The target is a protein from Gammaproteobacteria annotated as tryptophan synthase beta chain like, and the sequence here may be one domain of it. Its site spans a helix near the N-terminus, several strands and their neighboring loops, mixing hydrophobic side chains with histidines and charged residues.

Target sequence: MRLIDNMVLEELFVQARSADRKRTHLLLHASHQEKVQRLLIAMVEGSYVEAHFHELPHQWEMFIVLQGEVQVCLHDEAGKVRQEQHFGPAHEAMIVELAPGDIHSVTCISERALLLEVKEGPFDPSFAKAFIQ

The binder is a nanobody, numbered sequentially along its chain rather than by an antibody convention.

Starting sequence: QVQLVESGGGLVQPGGSLRLSCAASGFSVRLYFMYWVRQAPGKGPEWLSHMSPLDGITKYTDSVKGRFTISRDNAKNTLYLQMNSLKPDDTAVYYCVALEYDFGAYLYWGQGTQVTVSS

Computed backbone of the complex, before any changes:
Amino acid sequence: MRLIDNMVLEELFVQARSADRKRTHLLLHASHQEKVQRLLIAMVEGSYVEAHFHELPHQWEMFIVLQGEVQVCLHDEAGKVRQEQHFGPAHEAMIVELAPGDIHSVTCISERALLLEVKEGPFDPSFAKAFIQ
Amino acid sequence: QVQLVESGGGLVQPGGSLRLSCAASGFSVRLYFMYWVRQAPGKGPEWLSHMSPLDGITKYTDSVKGRFTISRDNAKNTLYLQMNSLKPDDTAVYYCVALEYDFGAYLYWGQGTQVTVSS
Repeated sequence: MRLIDNMVLEELFVQARSADRKRTHLLLHASHQEKVQRLLIAMVEGSYVEAHFHELPHQWEMFIVLQGEVQVCLHDEAGKVRQEQHFGPAHEAMIVELAPGDIHSVTCISERALLLEVKEGPFDPSFAKAFIQ
Repeated sequence: QVQLVESGGGLVQPGGSLRLSCAASGFSVRLYFMYWVRQAPGKGPEWLSHMSPLDGITKYTDSVKGRFTISRDNAKNTLYLQMNSLKPDDTAVYYCVALEYDFGAYLYWGQGTQVTVSS
């Protein structure tokens, strides 16, 4: 049994506040070969995930807003917002499911938000975008 | 600003040992999947070992299993690779890598440190 307790969650928010993107993640699976990949995302006010879609044809995405509130926008190919929805425990919905082709953006609109994301694995790190220091 | 700085490379004779260090800043090594990757001249990158966040579960590729040990010091925010029983085939540039994986997937690479195993 492993506890992901409030101390770990606060550590994530501390790191999120200092990060340029105003968010951080915690991967919960032990190996990229796991069939169910699970992660926490801690976001603070000002965190914005630009409109994107998942290029891998099998990679569905679902996330649950455990704390706080986020805005999710669906975009058309020209970048125009065609749908907007708020999610969180205080709203009618806190679970978001996205198909790989859905062009979406995510904004933290509360002081902070905690998300649990579930993705189909496996994940191959060689497909990740590289940053050169 | 995320930064990874490797050190500890050098010239060593076959059978020798080296300990590589990777000083991280801008994030906690405790919270990220951390990797050691090497690249020999004319070859693609080889992913040697990783350490999972929190529990620190380790995995090794077959070519280094039993000889190399990944570890971390969370207080110093530093990742290590202990390399024992070094062989000429271990000659490469060794990189520390961190995975950012939230809505997208990104790799932060250090500058690399050269390890040369030669008699």

All structures and binding effects here are model predictions, and experiments might show otherwise. Each step mutates the current lead, the best design so far, and is judged against it.

The first step, E100P/F103L, alters CDR3. Glu100 forms a salt bridge with target Arg21, while Phe103 sits in a target pocket that includes Ile41, Val49, His52 and Phe63. The pair is predicted to be deleterious. No reliable binding pose emerges, but losing a charge, constraining the backbone and shrinking the pocket residue could each contribute.

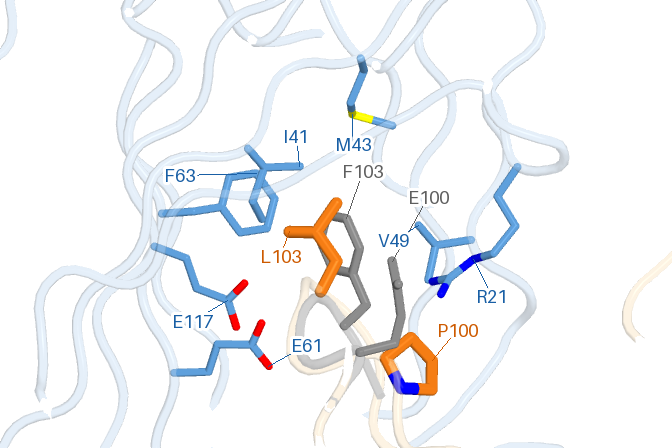
E100P/F103L near target Arg21, Ile41, Val49 and Phe63, with old side chains gray, new ones orange and target residues blue. The close-ups each come from a single predicted structure, whose polar contacts are dashed; a bond that most other predictions lack is treated as absent in the text.

Y35E/L54Y replaces CDR1 Tyr35, which hydrogen-bonds to target His32, and CDR2 Leu54, which rests against target Val8 and Leu26. The result is computed to be unfavorable. The variant's placement is uncertain, so neither the new charge nor the bulkier ring can be singled out.

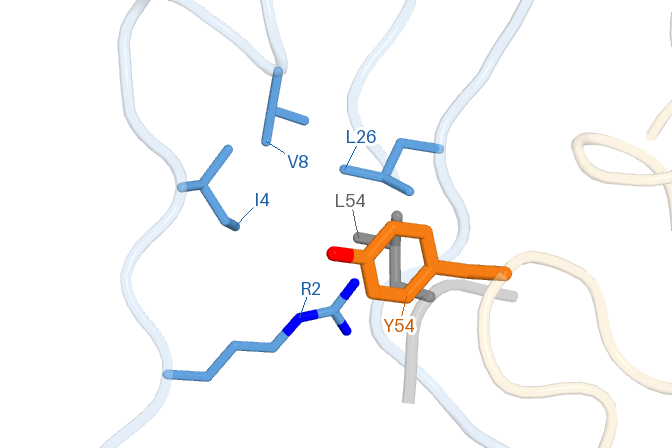
L54Y beside target Val8 and Leu26.

F103Y adds a hydroxyl to the ring in the target's Ile41 and Phe63 pocket. It is predicted to be beneficial, and the variant becomes the current lead. Tyr103 lies against target His25, Val49 and His52 and hydrogen-bonds to Glu117. Finding a polar partner for the hydroxyl plausibly explains the gain in this setting.

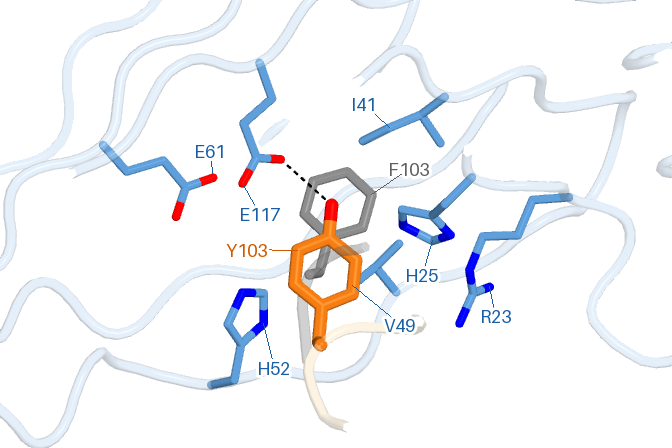
F103Y among target His25, Val49, His52 and Glu117.

R30K/Y103F changes CDR1 Arg30, which pairs with target Glu11, and removes the hydroxyl bonded to target Glu117. This is predicted to destabilize the complex greatly, and no dependable pose is found. Losing the hydroxyl fits the previous result, though the lysine may share the blame.

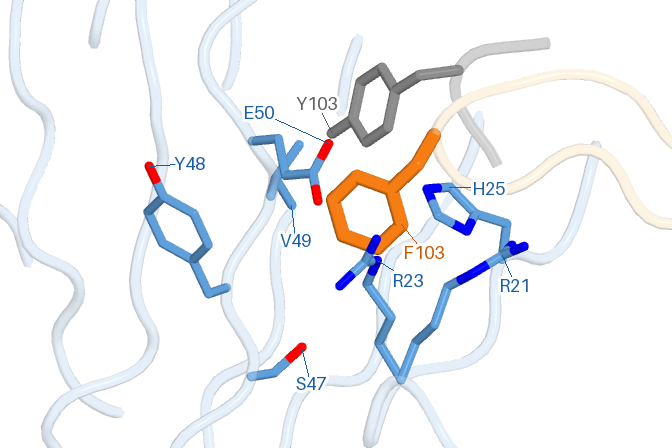
Y103F near target Arg23, His25 and Val49, with the two designs superposed.

In L31F/Y32R/D55F, the outgoing CDR1 residues are Leu31, touching target Glu11, Leu12 and Leu26, and Tyr32, hydrogen-bonded to target Gln15. Asp55 in CDR2 forms a salt bridge with target Arg2. The combination is computed to be favorable, and all three mutations enter the current lead. Phe31 covers target Val8, Glu11, Gln15 and Leu26, Phe55 spreads over Arg2, Leu3 and Ile4, and Arg32 has no lasting partner. Broader nonpolar contact may outweigh the lost polar bonds, although no single mutation can be credited.

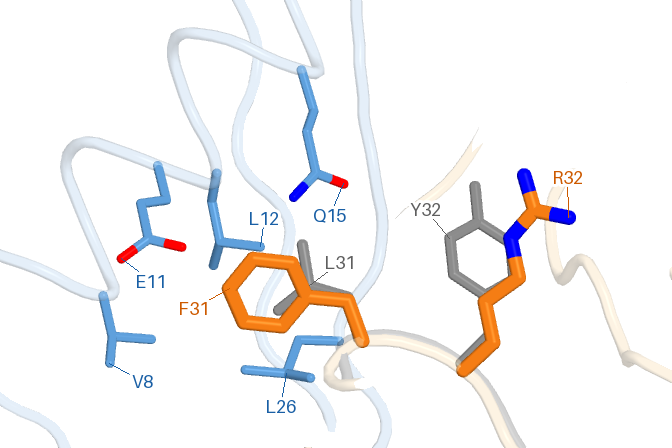
L31F/Y32R beside target Val8, Glu11, Leu12, Gln15 and Leu26.

F33M replaces a CDR1 ring that lies on target Leu27 and the loop from His29 to His32. The mutation is predicted to be deleterious. Met33 only grazes that loop, suggesting that the flexible chain covers it less well than the ring in this design.

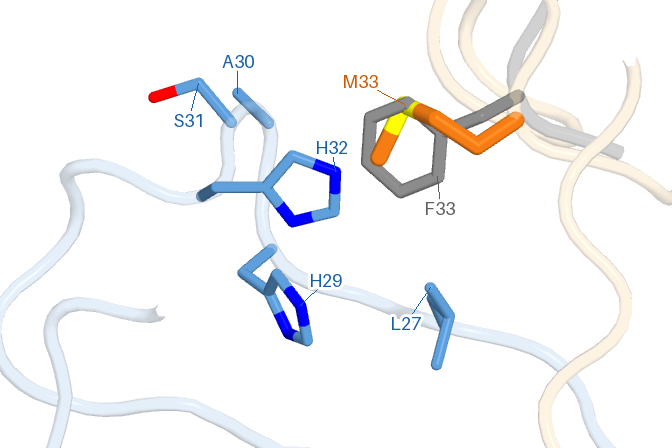
F33M against target Leu27 and the loop from His29 to His32.

R30K/Y103Q/A105G changes three residues. Arg30 pairs with target Glu11, Tyr103 now touches target Val49 and His52 and bonds to the Glu50 backbone, and CDR3 Ala105 brushes target Phe127. The set is predicted to be neutral and is not kept. Lys30 preserves the salt bridge, Gln103 hydrogen-bonds to target Arg21, and Gly105 makes little contact. The new polar bond may offset the lost ring packing.

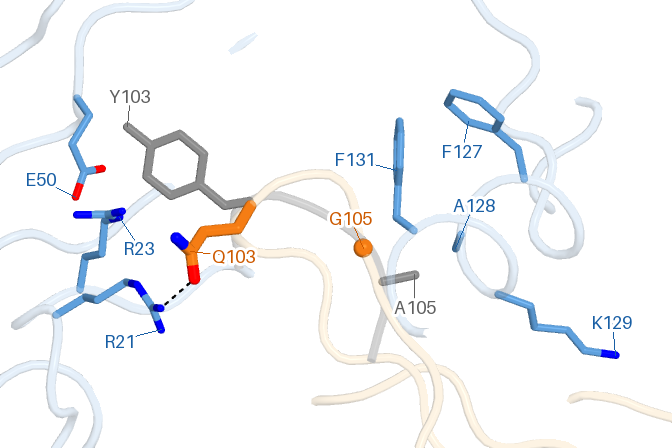
Y103Q/A105G near target Arg21, Glu50, Phe127 and Ala128.

F55L/L99I/G104R alters Phe55, on the target's N-terminal residues, and two CDR3 positions: Leu99, lightly touching target Leu27 and His32, and Gly104, which has no steady partner. The outcome is computed to be strongly unfavorable. Ile99 reaches target Phe123, but Leu55 retains only Arg2, and Arg104 lands near Lys129. Reduced packing and repulsion between positive charges are both plausible causes.

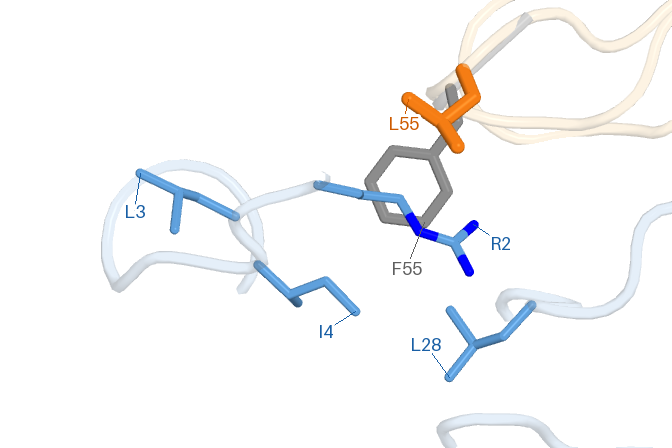
F55L beside target Arg2, Leu3 and Ile4.

F31R/Y101W/Y103M replaces three aromatic residues. Phe31 rests on the target helix and Tyr103 on target Val49 and His52, while CDR3 Tyr101 contacts target His25, Leu27 and Leu39 and hydrogen-bonds to Lys119. Together the mutations are predicted to be highly deleterious. With no credible pose to inspect, the cause remains unresolved.

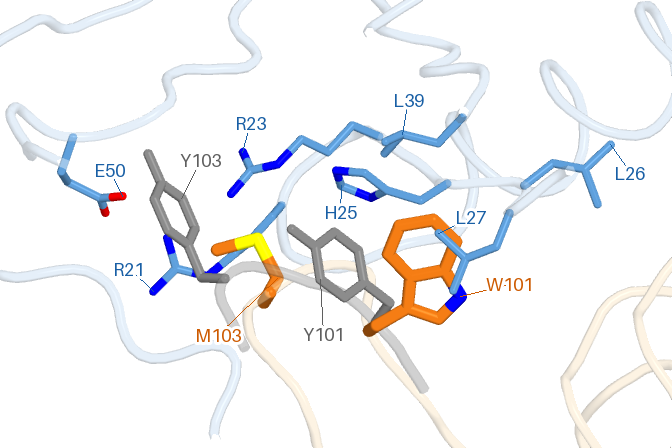
Y101W/Y103M near target Arg23, His25, Leu27 and Leu39, with the two designs superposed.

F55N/Y103M/A105P changes the ring on target Arg2, Leu3 and Ile4, the ring on target Val49 and His52, and the alanine near target Phe127. It is predicted to destabilize the complex severely. Asn55 keeps only Arg2 and Met103 only His52, while Pro105 meets target Phe123. Binder Phe33 and Tyr35 also lose contact with target His32, so the damage may extend beyond the mutated positions.

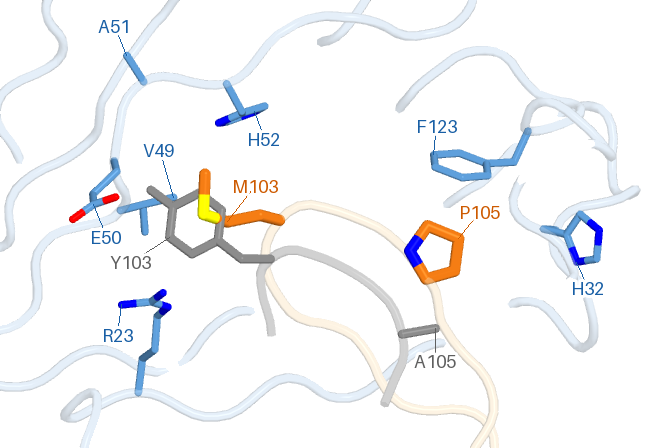
Y103M/A105P near target Val49, His52 and Phe123.

F55E changes only the ring lying across target Arg2, Leu3 and Ile4. It is computed to be unfavorable. Glu55 forms a salt bridge with Arg2 but gives up Leu3 and Ile4, and binder Ile57 loses its contact with Arg2. An exposed ion pair, competing with water, apparently cannot replace the hydrophobic cover.

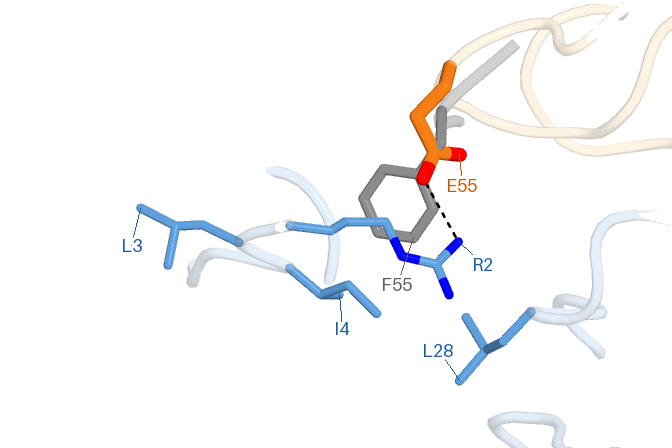
F55E beside target Arg2, Leu3 and Ile4.

L99G removes a side chain that just reaches target Leu27 and His32. The mutation is predicted to be deleterious. Gly99 has no stable contact, binder Tyr101 loses its hold on target His25, and binder Tyr103 leaves target Val49. Leu99 may therefore help to shape CDR3, which glycine would make more flexible.

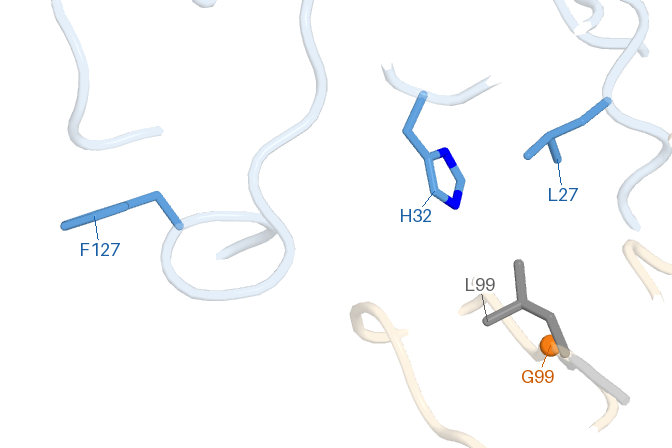
L99G near target Leu27, His32 and Phe127.

F55D/Y103F/A105G removes the ring on the target's N-terminus, the hydroxyl bonded to the target Glu50 backbone, and the methyl group near target Phe127. The effect is computed to be very unfavorable, with no trustworthy pose. An acid replacing Phe55 echoes F55E, but the other mutations may also matter.

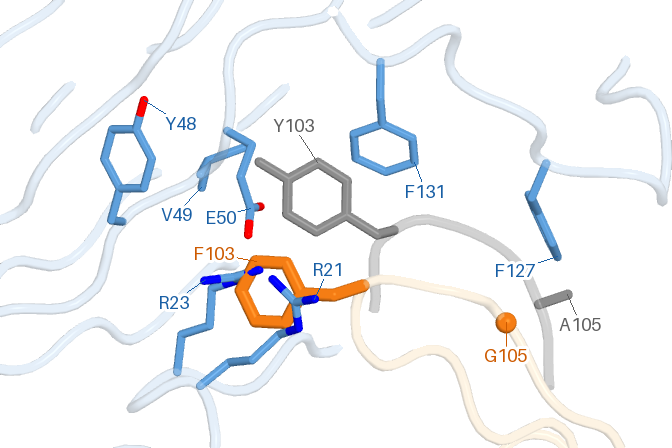
Y103F/A105G near target Val49, Glu50 and Phe127, with the two designs superposed.

F33M/Y103F replaces the ring on target Leu27 and its adjoining loop, together with the tyrosine at target Val49, His52 and Glu50. The pair is predicted to stabilize the complex and is carried into the current lead. Met33 contacts target Leu27 and Ser31, and Phe103 occupies the pocket of Arg23, Ile41, Val49, His52 and Phe63. Binder Arg32 now hydrogen-bonds to target Thr24 and the His25 backbone. Since F33M alone is predicted to be deleterious, Y103F makes the difference in this background, probably by letting the ring settle among nonpolar residues. Whether Met33 itself helps remains unknown.

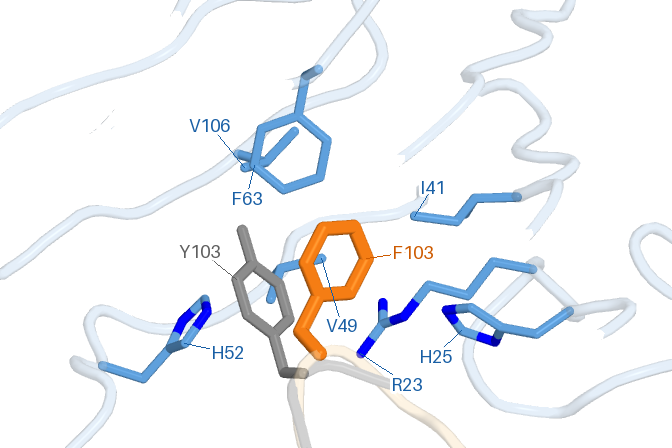
Y103F among target Arg23, Ile41, Val49, His52 and Phe63, with the two designs superposed.

L107I moves the branch point of a CDR3 side chain resting on target Pro125 and Ala128. It is predicted to be strongly deleterious. Ile107 keeps both contacts and adds target Ala130 and backbone bonds to Lys129 and Phe131, while binder His50 loses target His32. These contacts do not readily explain so large a penalty.

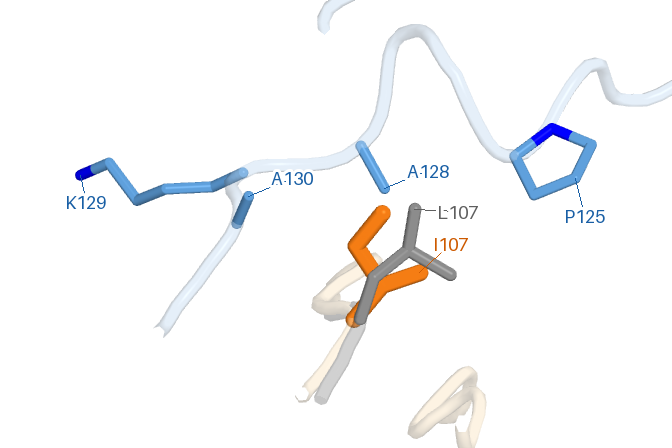
L107I beside target Pro125, Ala128, Lys129 and Ala130.

Y106F takes the hydroxyl from a CDR3 residue that scarcely reaches target Ala128. The change is computed to be markedly unfavorable. Phe106 meets target Ile132, while binder Tyr101 trades its contacts with target His25, Leu39 and Glu117 for Leu27 and Gln37. The cost may arise indirectly, through rearrangement of the loop.

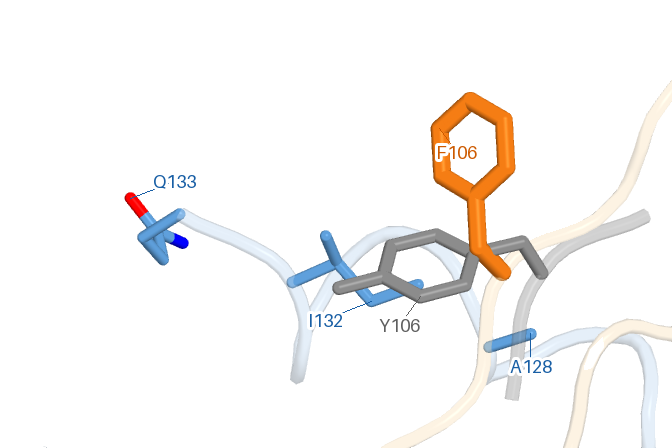
Y106F near target Ala128, Ile132 and Gln133.

P53F replaces the CDR2 proline seated on target Leu26 and Leu27. It is predicted to destabilize the complex substantially. Phe53 touches only Leu26, and binder Leu54 and Phe55 lose target Val8 and Ile4, respectively. The compact, rigid proline probably positions its neighbors in a way that the larger ring cannot.

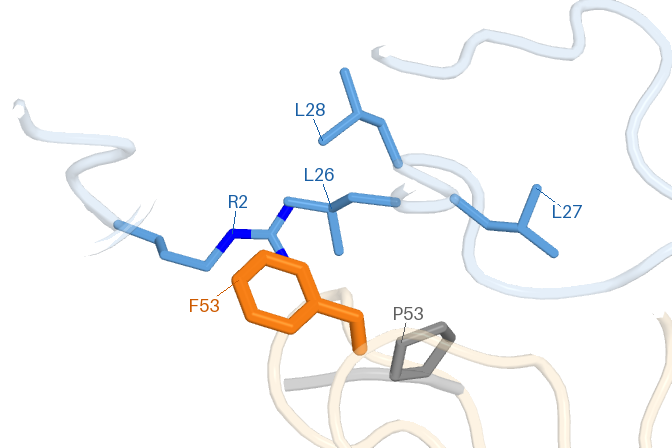
P53F beside target Leu26 and Leu27.

The best design overall comes from the F33M/Y103F step and differs from the start by L31F/Y32R/F33M/D55F, with position 103 back at phenylalanine. Its predicted binding is far better than that of the starting design, although confidence in the modelled interface is moderate.

Final sequence: QVQLVESGGGLVQPGGSLRLSCAASGFSVRFRMMYWVRQAPGKGPEWLSHMSPLFGITKYTDSVKGRFTISRDNAKNTLYLQMNSLKPDDTAVYYCVALEYDFGAYLYWGQGTQVTVSS

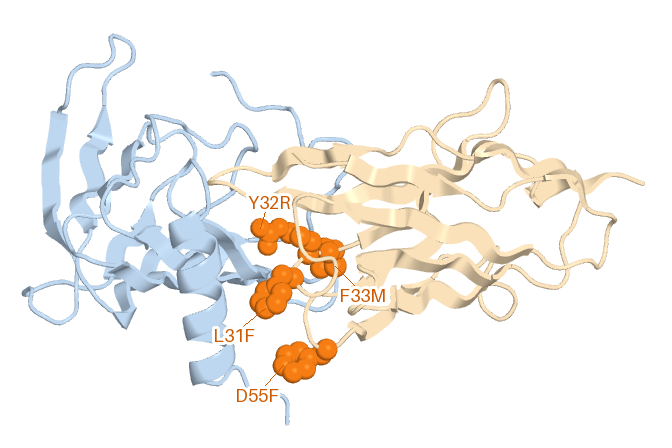
The final complex, with the target pale blue, the binder pale orange and side chains that differ from the start as orange spheres.

For this target, the predictions favor broad hydrophobic cover of the N-terminal region, with an aromatic residue at binder position 55 over target Arg2 and Ile4, and compact Pro53 on target Leu26 and Leu27. Leu54 and Phe31 extend that cover onto the helix, though neither is tested alone. In CDR3, they favor an aromatic ring at 103 near target Val49 and His52, with the choice of phenylalanine or tyrosine depending on the rest of the binder. Polar support in the final model comes from Arg32 at target Thr24 and His25, Tyr35 at His32, Tyr101 at Glu117 and Lys119, and Asp102 at Arg21 and Arg23.

The predictions argue against trading the ring at 55 for an acid, enlarging Pro53, stripping Leu99 to glycine and, less certainly, placing a positive charge near target Lys129. They also favor leaving Tyr106 and Leu107 intact, since even conservative mutations there carry a large computed cost.